# Editing an antibody against an SCP2 domain-containing protein

Our target was an SCP2 domain-containing protein from a Thermoplasmata archaeon.

Target (residues unprefixed): MTVEEELALLVDRFNRRAETNPAVSDELSDLERTIRLRLTDEGTYAVDLRGGRLGGLRTSATGPADITITTDVATFHGLVRKDLGPMKAIFSQKLKIEGSLDDKLLFRRLL

Starting Fv (heavy chain H:, light chain L:, each numbered sequentially): VH: QVQLQQSGAELAKPGASVNLSCKASGYTFKGLYIHWVKQRPGQGLEWIGYIYVGAGTTSYNQQFKDKATLTADKSSSTAYMQLSRLTYEDSSVYYCARPLDQSRPWLLQLAVWGTGTTVTVSS VL: DVLMTQIPLSLPVSLGDQASISCRSSQNHGDNSWLIVVEWYLQKPGQSPKLLIYKTSNRHSGVPDRFSGSGSGTDFTLKISRVEAEDLGVYYCFQNFLDPYTFGSGTKLEIK

The predicted pose of the binder on its target:
């Protein structure tokens, strides 16, 4: 699978969880955020959080973002396949998160 | 103004169960997260877990997973905690508390506390 | 579990003194240490805990500006610039970063 296809898969997984879990939908329904994924050995992508769901997946995303996640393709594949936990990736410094403190804490909740 | 009203003191024997309640009064547009905290006499605070009242979703401190059961009644905005198989170690004050901002509960910020319910386990 | 170690356990003061309470996390996470934020609570005798500081340094509404919080990584501090009688009680730090959430052991602020 390509990076774009894997990212679309993660977006779909999140949206399905949000549809079946009212807590997630209620918590996030009033938020609008742009989340950027920067892969150091591939490219840059973005998605939007709006109405408790992710959408607007785009490539070559160099515009402004509220949260920027920086990693490499190998780590990203591990996260998609669930071979690597998100918190473990963060703690081992394989995944860097940039944004305001409030937005970083929001990202922590989404994991 | 939101307040948390906790049920009255409980006296129970070892091996029994008790049910504690925490009723939110005031206004809640979106569900309500209720956290529970234990304090033994003269001791510090221990986080037990939380419940999201809107859907009954729970999270537990592993130390309390087999001791405490959290439930909720959405229509009355009431959270409940059952303590089972009581021992003398369970004699404590039990607080409920909720986040400051119900729309951003991941920030936590337990700004509203109940007055606590004293549970006394004696034979 | 994340252990929150408070120092000192007891802090005798005179009214008007400056007071300083330390809280140390057992976890340090490199470049992502910013994920660890603490809250500070005051429990006066016979009362429920009250929120003082959240997100390490933000005062909750109604908390006097003589209270300040600071820190990052593993080391966090609550300072009271001029202790008043209403400040006496037990102070707890609290981490909400990793499950289970944990309180510090408490620091009793009391008159000499």
């Amino acid at each position: 699978m390509t990076v774009e296809e894997e990212l679309a898969l993660l977006v779909d997984r999140f949206n399905r969880r949000a549809e079946t879990n009212p807590a997630v939908s209620d918590e996030l329904s009033d938020l609008e955020r742009t989340i950027r994924l920067r892969l150091t050995d591939e490219g840059t992508y973005a998605v939007d959080l709006r109405g408790g769901r992710l959408g607007g997946l785009r490539t070559s995303a160099t515009g402004p973002a509220d949260i920027t996640i920086t990693t490499d393709v190998a780590t990203f594949h591990g996260l998609v396949r669930k071979d690597l936990g998100p918190m473990k990736a963060i703690f081992s410094q394989k995944l860097k998160i940039e944004g305001s403190l409030d937005d970083k804490l929001l990202f922590r909740r989404l994991l | 103004q939101v307040q948390l009203q906790q049920s009255g003191a409980e006296l129970a024997k070892p091996g029994a169960s008790v049910n504690l309640s925490c009723k939110a009064s005031g206004y809640t547009f979106k569900g309500l997260y209720i956290h529970w905290v234990k304090q033994r006499p003269g001791q510090g605070l221990e986080w037990i877990g939380y419940i999201y009242v809107g859907a009954g979703t729970t999270s537990y401190n592993q130390q309390f997973k087999d001791k405490a059961t959290l439930t909720a009644d959405k229509s009355s905005s009431t959270a409940y905690m059952q303590l089972s198989r009581l021992t003398y170690e369970d004699s404590s004050v039990y607080y409920c508390a909720r986040p400051l901002d119900q729309s951003r509960p991941w920030l936590l910020q337990l700004a509203v506390w109940g007055t606590g319910t004293t549970v006394t386990v004696s034979s | 579990d994340v252990l929150m170690t408070q120092i000192p356990l007891s802090l005798p003061v005179s009214l008007g003194d400056q007071a300083s309470i330390s809280c140390r996390s057992s976890q340090n996470h490199g470049d992502n240490s910013w994920l660890i934020v603490v809250e500070w609570y005051l429990q006066k005798p016979g009362q429920s805990p009250k929120l003082l500081i959240y997100k390490t340094s933000n005062r909750h509404s109604g908390v006097p500006d003589r209270f300040s919080g600071s820190g990052s990584g593993t080391d966090f501090t609550l300072k009271i610039s001029r202790v008043e009688a209403e400040d006496l009680g037990v102070y707890y730090c609290f981490q909400n970063f990793l499950d289970p959430y944990t309180f510090g052991s408490g620091t009793k602020l009391e008159i000499k």

All structures and outcomes here were computed, not measured.

## 1. H:K30L

Under H:K30L, predicted affinity fell sharply from that of the starting design, our current lead. This CDR-H1 lysine had made a hydrogen bond to S29 and a salt bridge with D30. Leucine can do neither, which may be why the mutant could not be placed with confidence.

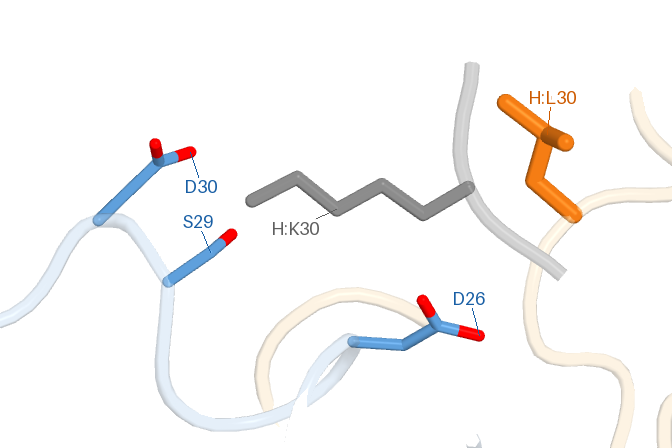
H:K30L near D26, S29 and D30, with the old side chain gray, the new one orange and target residues blue. The close-ups each come from a single predicted structure, whose polar contacts are dashed; the text goes by what most predictions agree on, which may be fewer bonds.

## 2. H:G31L

Put simply, H:G31L made the binder stick more tightly in the model. Glycine, lacking a side chain, had made no steady contact. Leucine packed against D26 and E27, presumably filling empty space along that helix. Elsewhere, H:T57 reached A23 and L:L35 reached F91, while H:W106 lost L105. This mutant became the current lead.

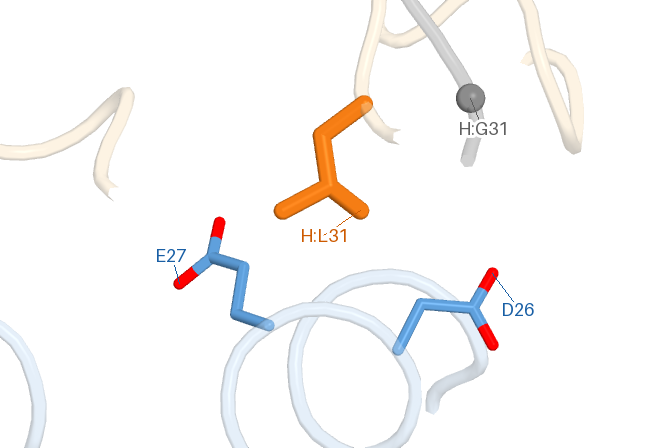
H:G31L beside D26 and E27.

## 3. L:F97D

The L:F97D variant was predicted to bind far worse. In CDR-L3, the phenylalanine had rested against F91 and R108. You might expect aspartate to suit an arginine, but no reliable pose emerged. Trading a broad ring for a small charge probably cost too much packing.

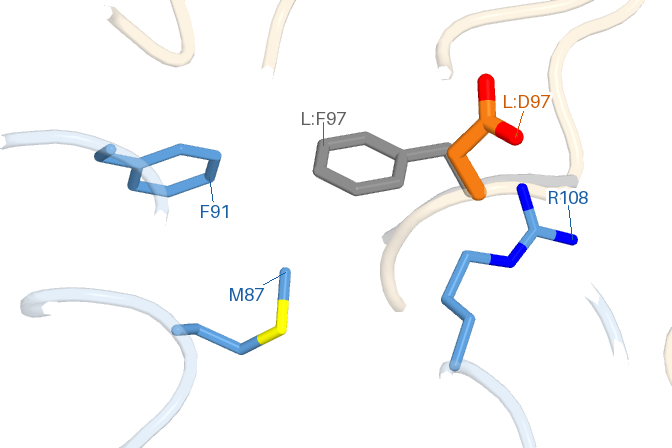
L:F97D laid onto the earlier pose, with M87, F91 and R108.

## 4. L:F97W

Against the current lead, the computed outcome for L:F97W was a wash. Tryptophan met F91 and R108 just as phenylalanine had, suggesting that either ring would serve. We kept phenylalanine.

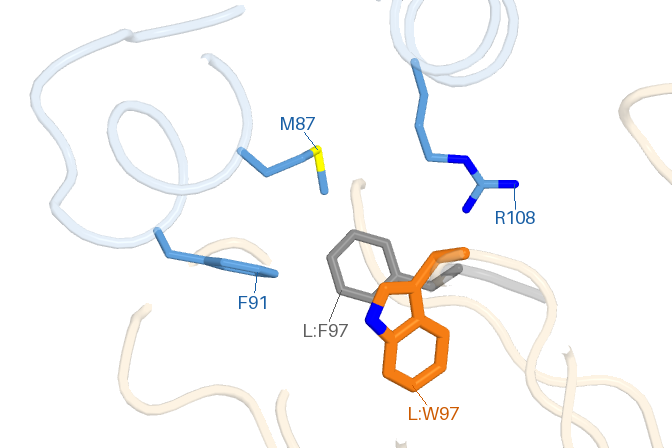
L:F97W near M87, F91 and R108.

## 5. H:Y33L

The model classed H:Y33L as strongly affinity-reducing. The tyrosine had hydrogen-bonded to E27, whereas leucine, shorter and without a hydroxyl, found no steady partner. H:Y52 also switched from D26 to E27, and H:A55 left P22, so the tyrosine may have helped position its neighbours too.

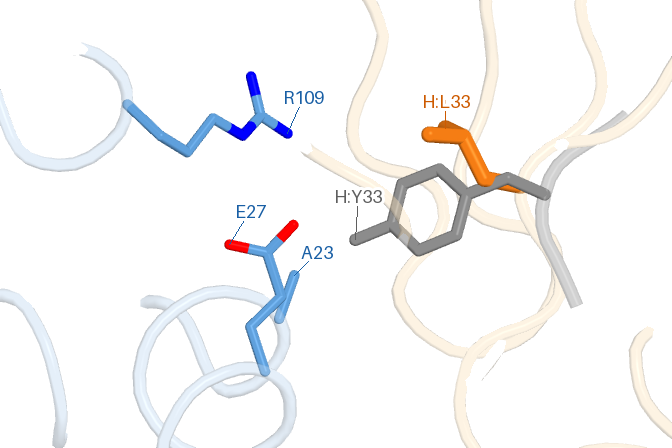
H:Y33L with A23, E27 and R109.

## 6. L:D31N

Note that L:D31N left predicted affinity about as it was. This CDR-L1 aspartate had only grazed Q93, and asparagine made no lasting contact, so the charge seemed to matter little. H:K30 gained a hydrogen bond to S29, while L:N96 lost its backbone bond to R108. The current lead stayed.

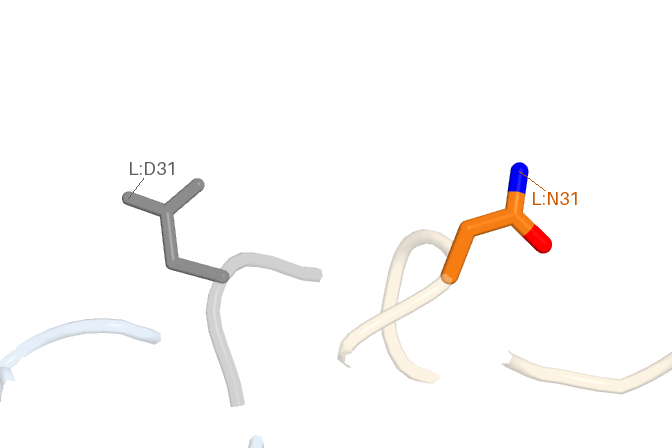
L:D31N, with the old binder laid onto the new pose and no target residue close enough to draw.

## 7. L:V37I

Under L:V37I, modelled affinity held roughly steady. Valine had brushed L101, L105 and R108, and the slightly larger isoleucine packed against L105. That extra contact brought no clear benefit, and valine remained.

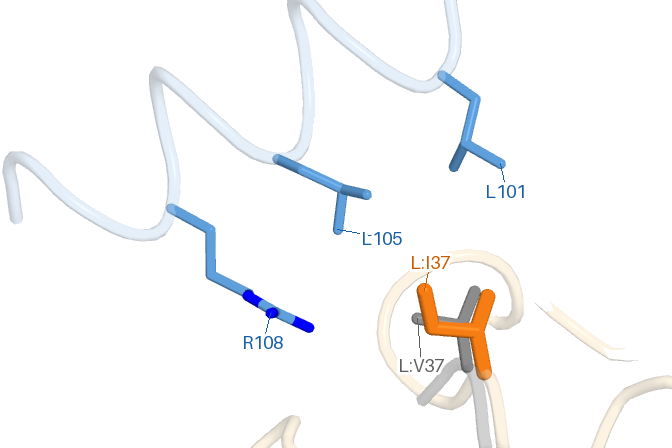
L:V37I facing L101, L105 and R108.

## 8. H:Y52N+H:P105W+L:L35K

In short, H:Y52N+H:P105W+L:L35K made the binder stick far less tightly in the prediction. H:Y52 had packed on A23 and D26 and hydrogen-bonded to D26, and H:P105 had lain against E27. L:L35 had covered I90 and F91, its backbone bonding to R108.

The mutant had no trustworthy pose. Losing a ring, enlarging a proline or putting charge on a greasy patch could each have been responsible.

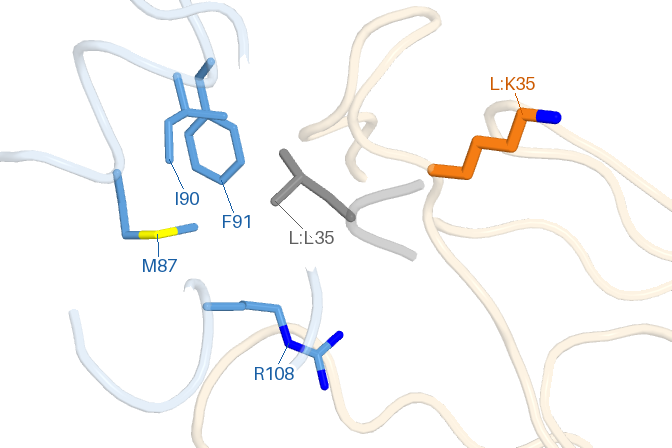
L:L35K laid onto the earlier pose, with M87, I90, F91 and R108.

## 9. H:Y52I+H:W106K+L:N96E

The H:Y52I+H:W106K+L:N96E variant bound much worse in the model. H:I52 lost the hold on D26 and only skimmed A23. In CDR-H3, H:W106 had spanned E27, L31, L106 and R109. Lysine kept E27 and added a salt bridge with D26 and backbone hydrogen bonds, but abandoned both leucines. L:E96 replaced hydrogen bonds to R108 with a salt bridge.

H:L31 and H:Y33 also lost E27. New charge pairs apparently could not repay the lost contacts, though we could not single out one edit.

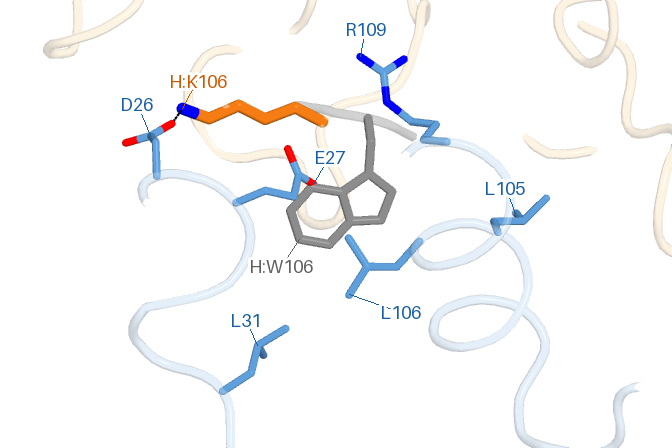
H:W106K among D26, E27, L31, L105, L106 and R109.

## 10. L:S33D+L:W34F+L:L98G

For L:S33D+L:W34F+L:L98G, the predicted outcome was a gain over the current lead. In CDR-L1, serine had lacked a steady partner, and aspartate now formed a salt bridge with K104. L:F34 kept the tryptophan's contacts with I97 and K104, added I90 and R108, and made a backbone hydrogen bond to R108. L:G98 gave up the leucine's contact with F91.

Perhaps the smaller ring let the loop settle closer, but this mutant alone could not apportion credit. All three edits were carried forward.

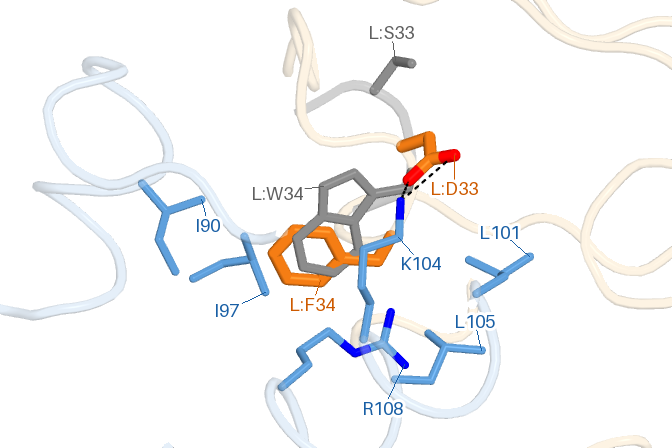
L:W34F and L:S33D with I90, I97, L101, K104, L105 and R108.

## 11. L:L35D

L:L35D came out as strongly affinity-reducing in the calculation. Leucine's packing on I90 and F91 and its backbone bond to R108 vanished, leaving aspartate only glancing off K104. Next door, L:D33 lost its salt bridge and L:F34 its backbone bond. Despite some new heavy-chain contacts, a charge facing this nonpolar patch seemed to unseat the loop.

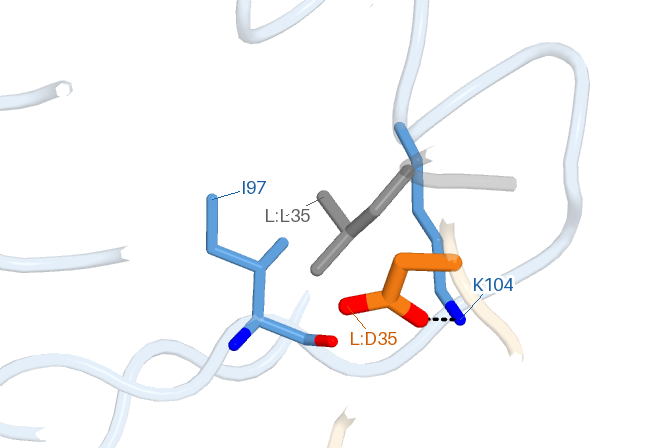
L:L35D near I97 and K104, with the old binder laid onto the new pose.

## 12. H:K30E+H:Y52I+L:N28Q

Notice that H:K30E+H:Y52I+L:N28Q greatly weakened predicted affinity. H:E30 lost the salt bridge with D30, which a like charge would tend to repel. H:I52 kept only faint contact with A23 and D26, and L:Q28 lost the asparagine's slight touch on F91. The pose shifted, and H:L31 came off its helix. The heavy-chain edits were the likelier causes, though neither was tested alone.

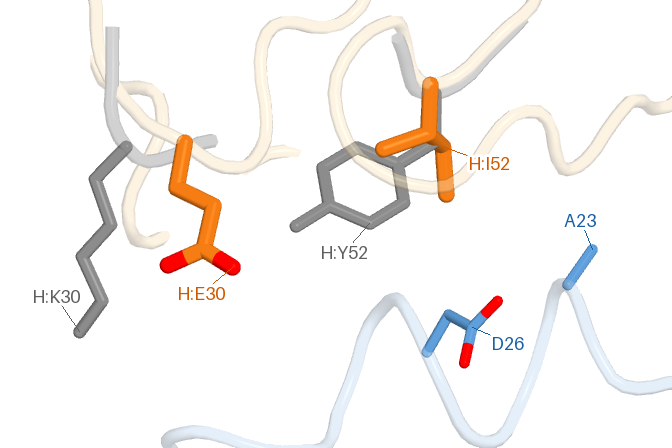
H:Y52I and H:K30E with A23 and D26, the old binder laid onto the new pose.

## 13. L:D33S

Under L:D33S, computed affinity dropped steeply. Restoring serine removed the salt bridge with K104, and with it went the L:F34 backbone bond to R108 and the L:L35 contact with F91. Because this edit stood alone, it showed that the current lead depended on the aspartate, plausibly as an anchor for the loop.

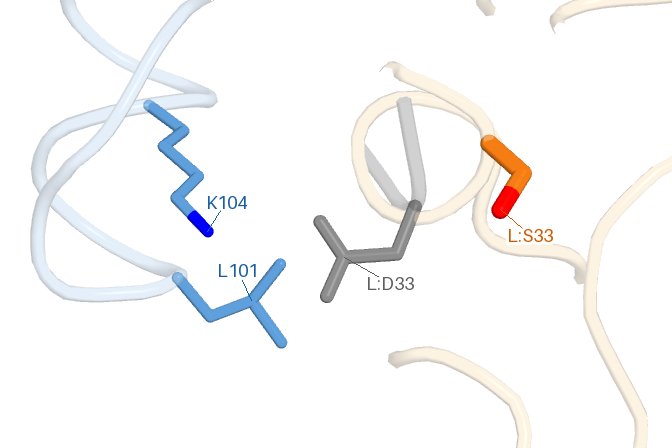
L:D33S beside L101 and K104.

## 14. H:R104F+L:L35F+L:F97S

Simply put, H:R104F+L:L35F+L:F97S was predicted to stick much less tightly. H:F104 touched the target's L31 but forfeited the arginine's salt bridge with D102. L:F35 kept I90 and the backbone bond, exchanging F91 for K104 and R108. L:S97 hydrogen-bonded to R108 but lost the ring's packing there and on M87. Any of these trades might have hurt.

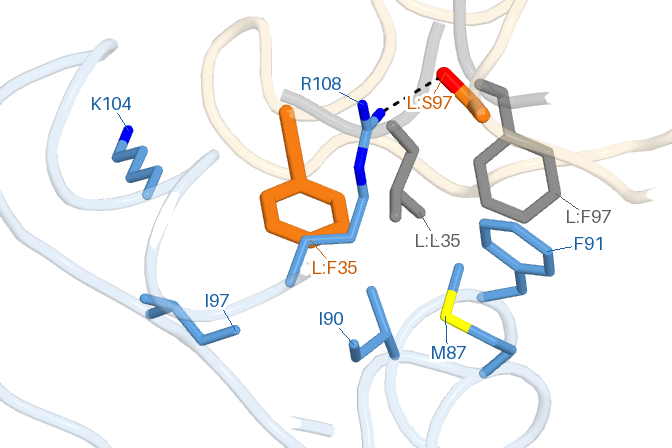
L:L35F and L:F97S with M87, I90, F91, I97, K104 and R108.

## 15. H:L31R+L:F34W+L:N96R

The H:L31R+L:F34W+L:N96R variant was expected to bind far worse. H:R31 looked well suited to its acidic surroundings, keeping E27, bonding to the D26 backbone and pairing with D30. But L:W34 retained only I97 and K104, and L:R96 lost the asparagine's hydrogen bonds to R108, perhaps through charge repulsion. The L:D33 salt bridge broke too. The light-chain losses offered a likely, though unproven, explanation.

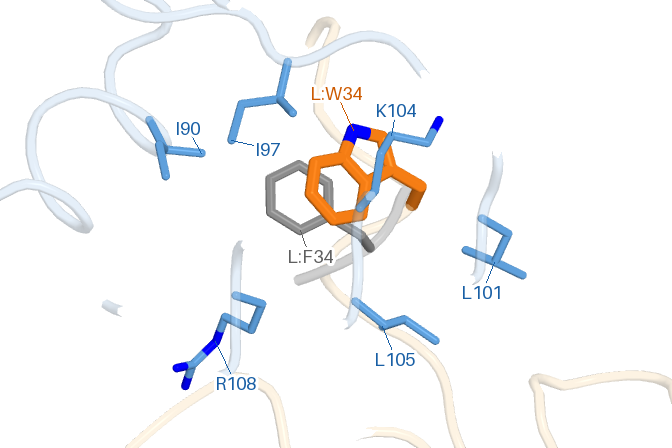
L:F34W among I90, I97, L101, K104, L105 and R108.

## What this target wanted

The best design was mutant 10, carrying H:G31L+L:S33D+L:W34F+L:L98G. It had a confidently modelled interface and was predicted to bind far better than the start.

Final sequence: VH: QVQLQQSGAELAKPGASVNLSCKASGYTFKLLYIHWVKQRPGQGLEWIGYIYVGAGTTSYNQQFKDKATLTADKSSSTAYMQLSRLTYEDSSVYYCARPLDQSRPWLLQLAVWGTGTTVTVSS VL: DVLMTQIPLSLPVSLGDQASISCRSSQNHGDNDFLIVVEWYLQKPGQSPKLLIYKTSNRHSGVPDRFSGSGSGTDFTLKISRVEAEDLGVYYCFQNFGDPYTFGSGTKLEIK

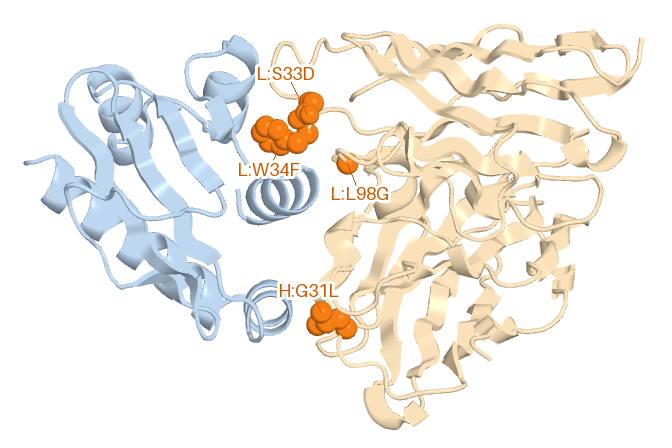
The final complex, with the target pale blue, the binder pale orange and side chains that differ from the start as orange spheres.

Along the acidic stretch from D26 to D30, the predictions favored lysine at H:30, leucine's packing at H:31 and a hydrogen-bonding tyrosine at H:33. They also seemed to favor H:Y52 on D26, H:W106 across the target's leucines and H:R104 opposite D102, though those were only changed in combination.

Around K104 and R108, they favored aspartate at L:33, with phenylalanine at L:34 and asparagine at L:96 again supported only by combined edits. The nonpolar M87, I90 and F91 patch suited leucine at L:35 and an aromatic ring at L:97. Conservative edits at L:31 and L:37 made little difference.

So the predictions argued against putting charges on that nonpolar patch, removing established salt bridges, or giving up aromatic packing for new polar contacts.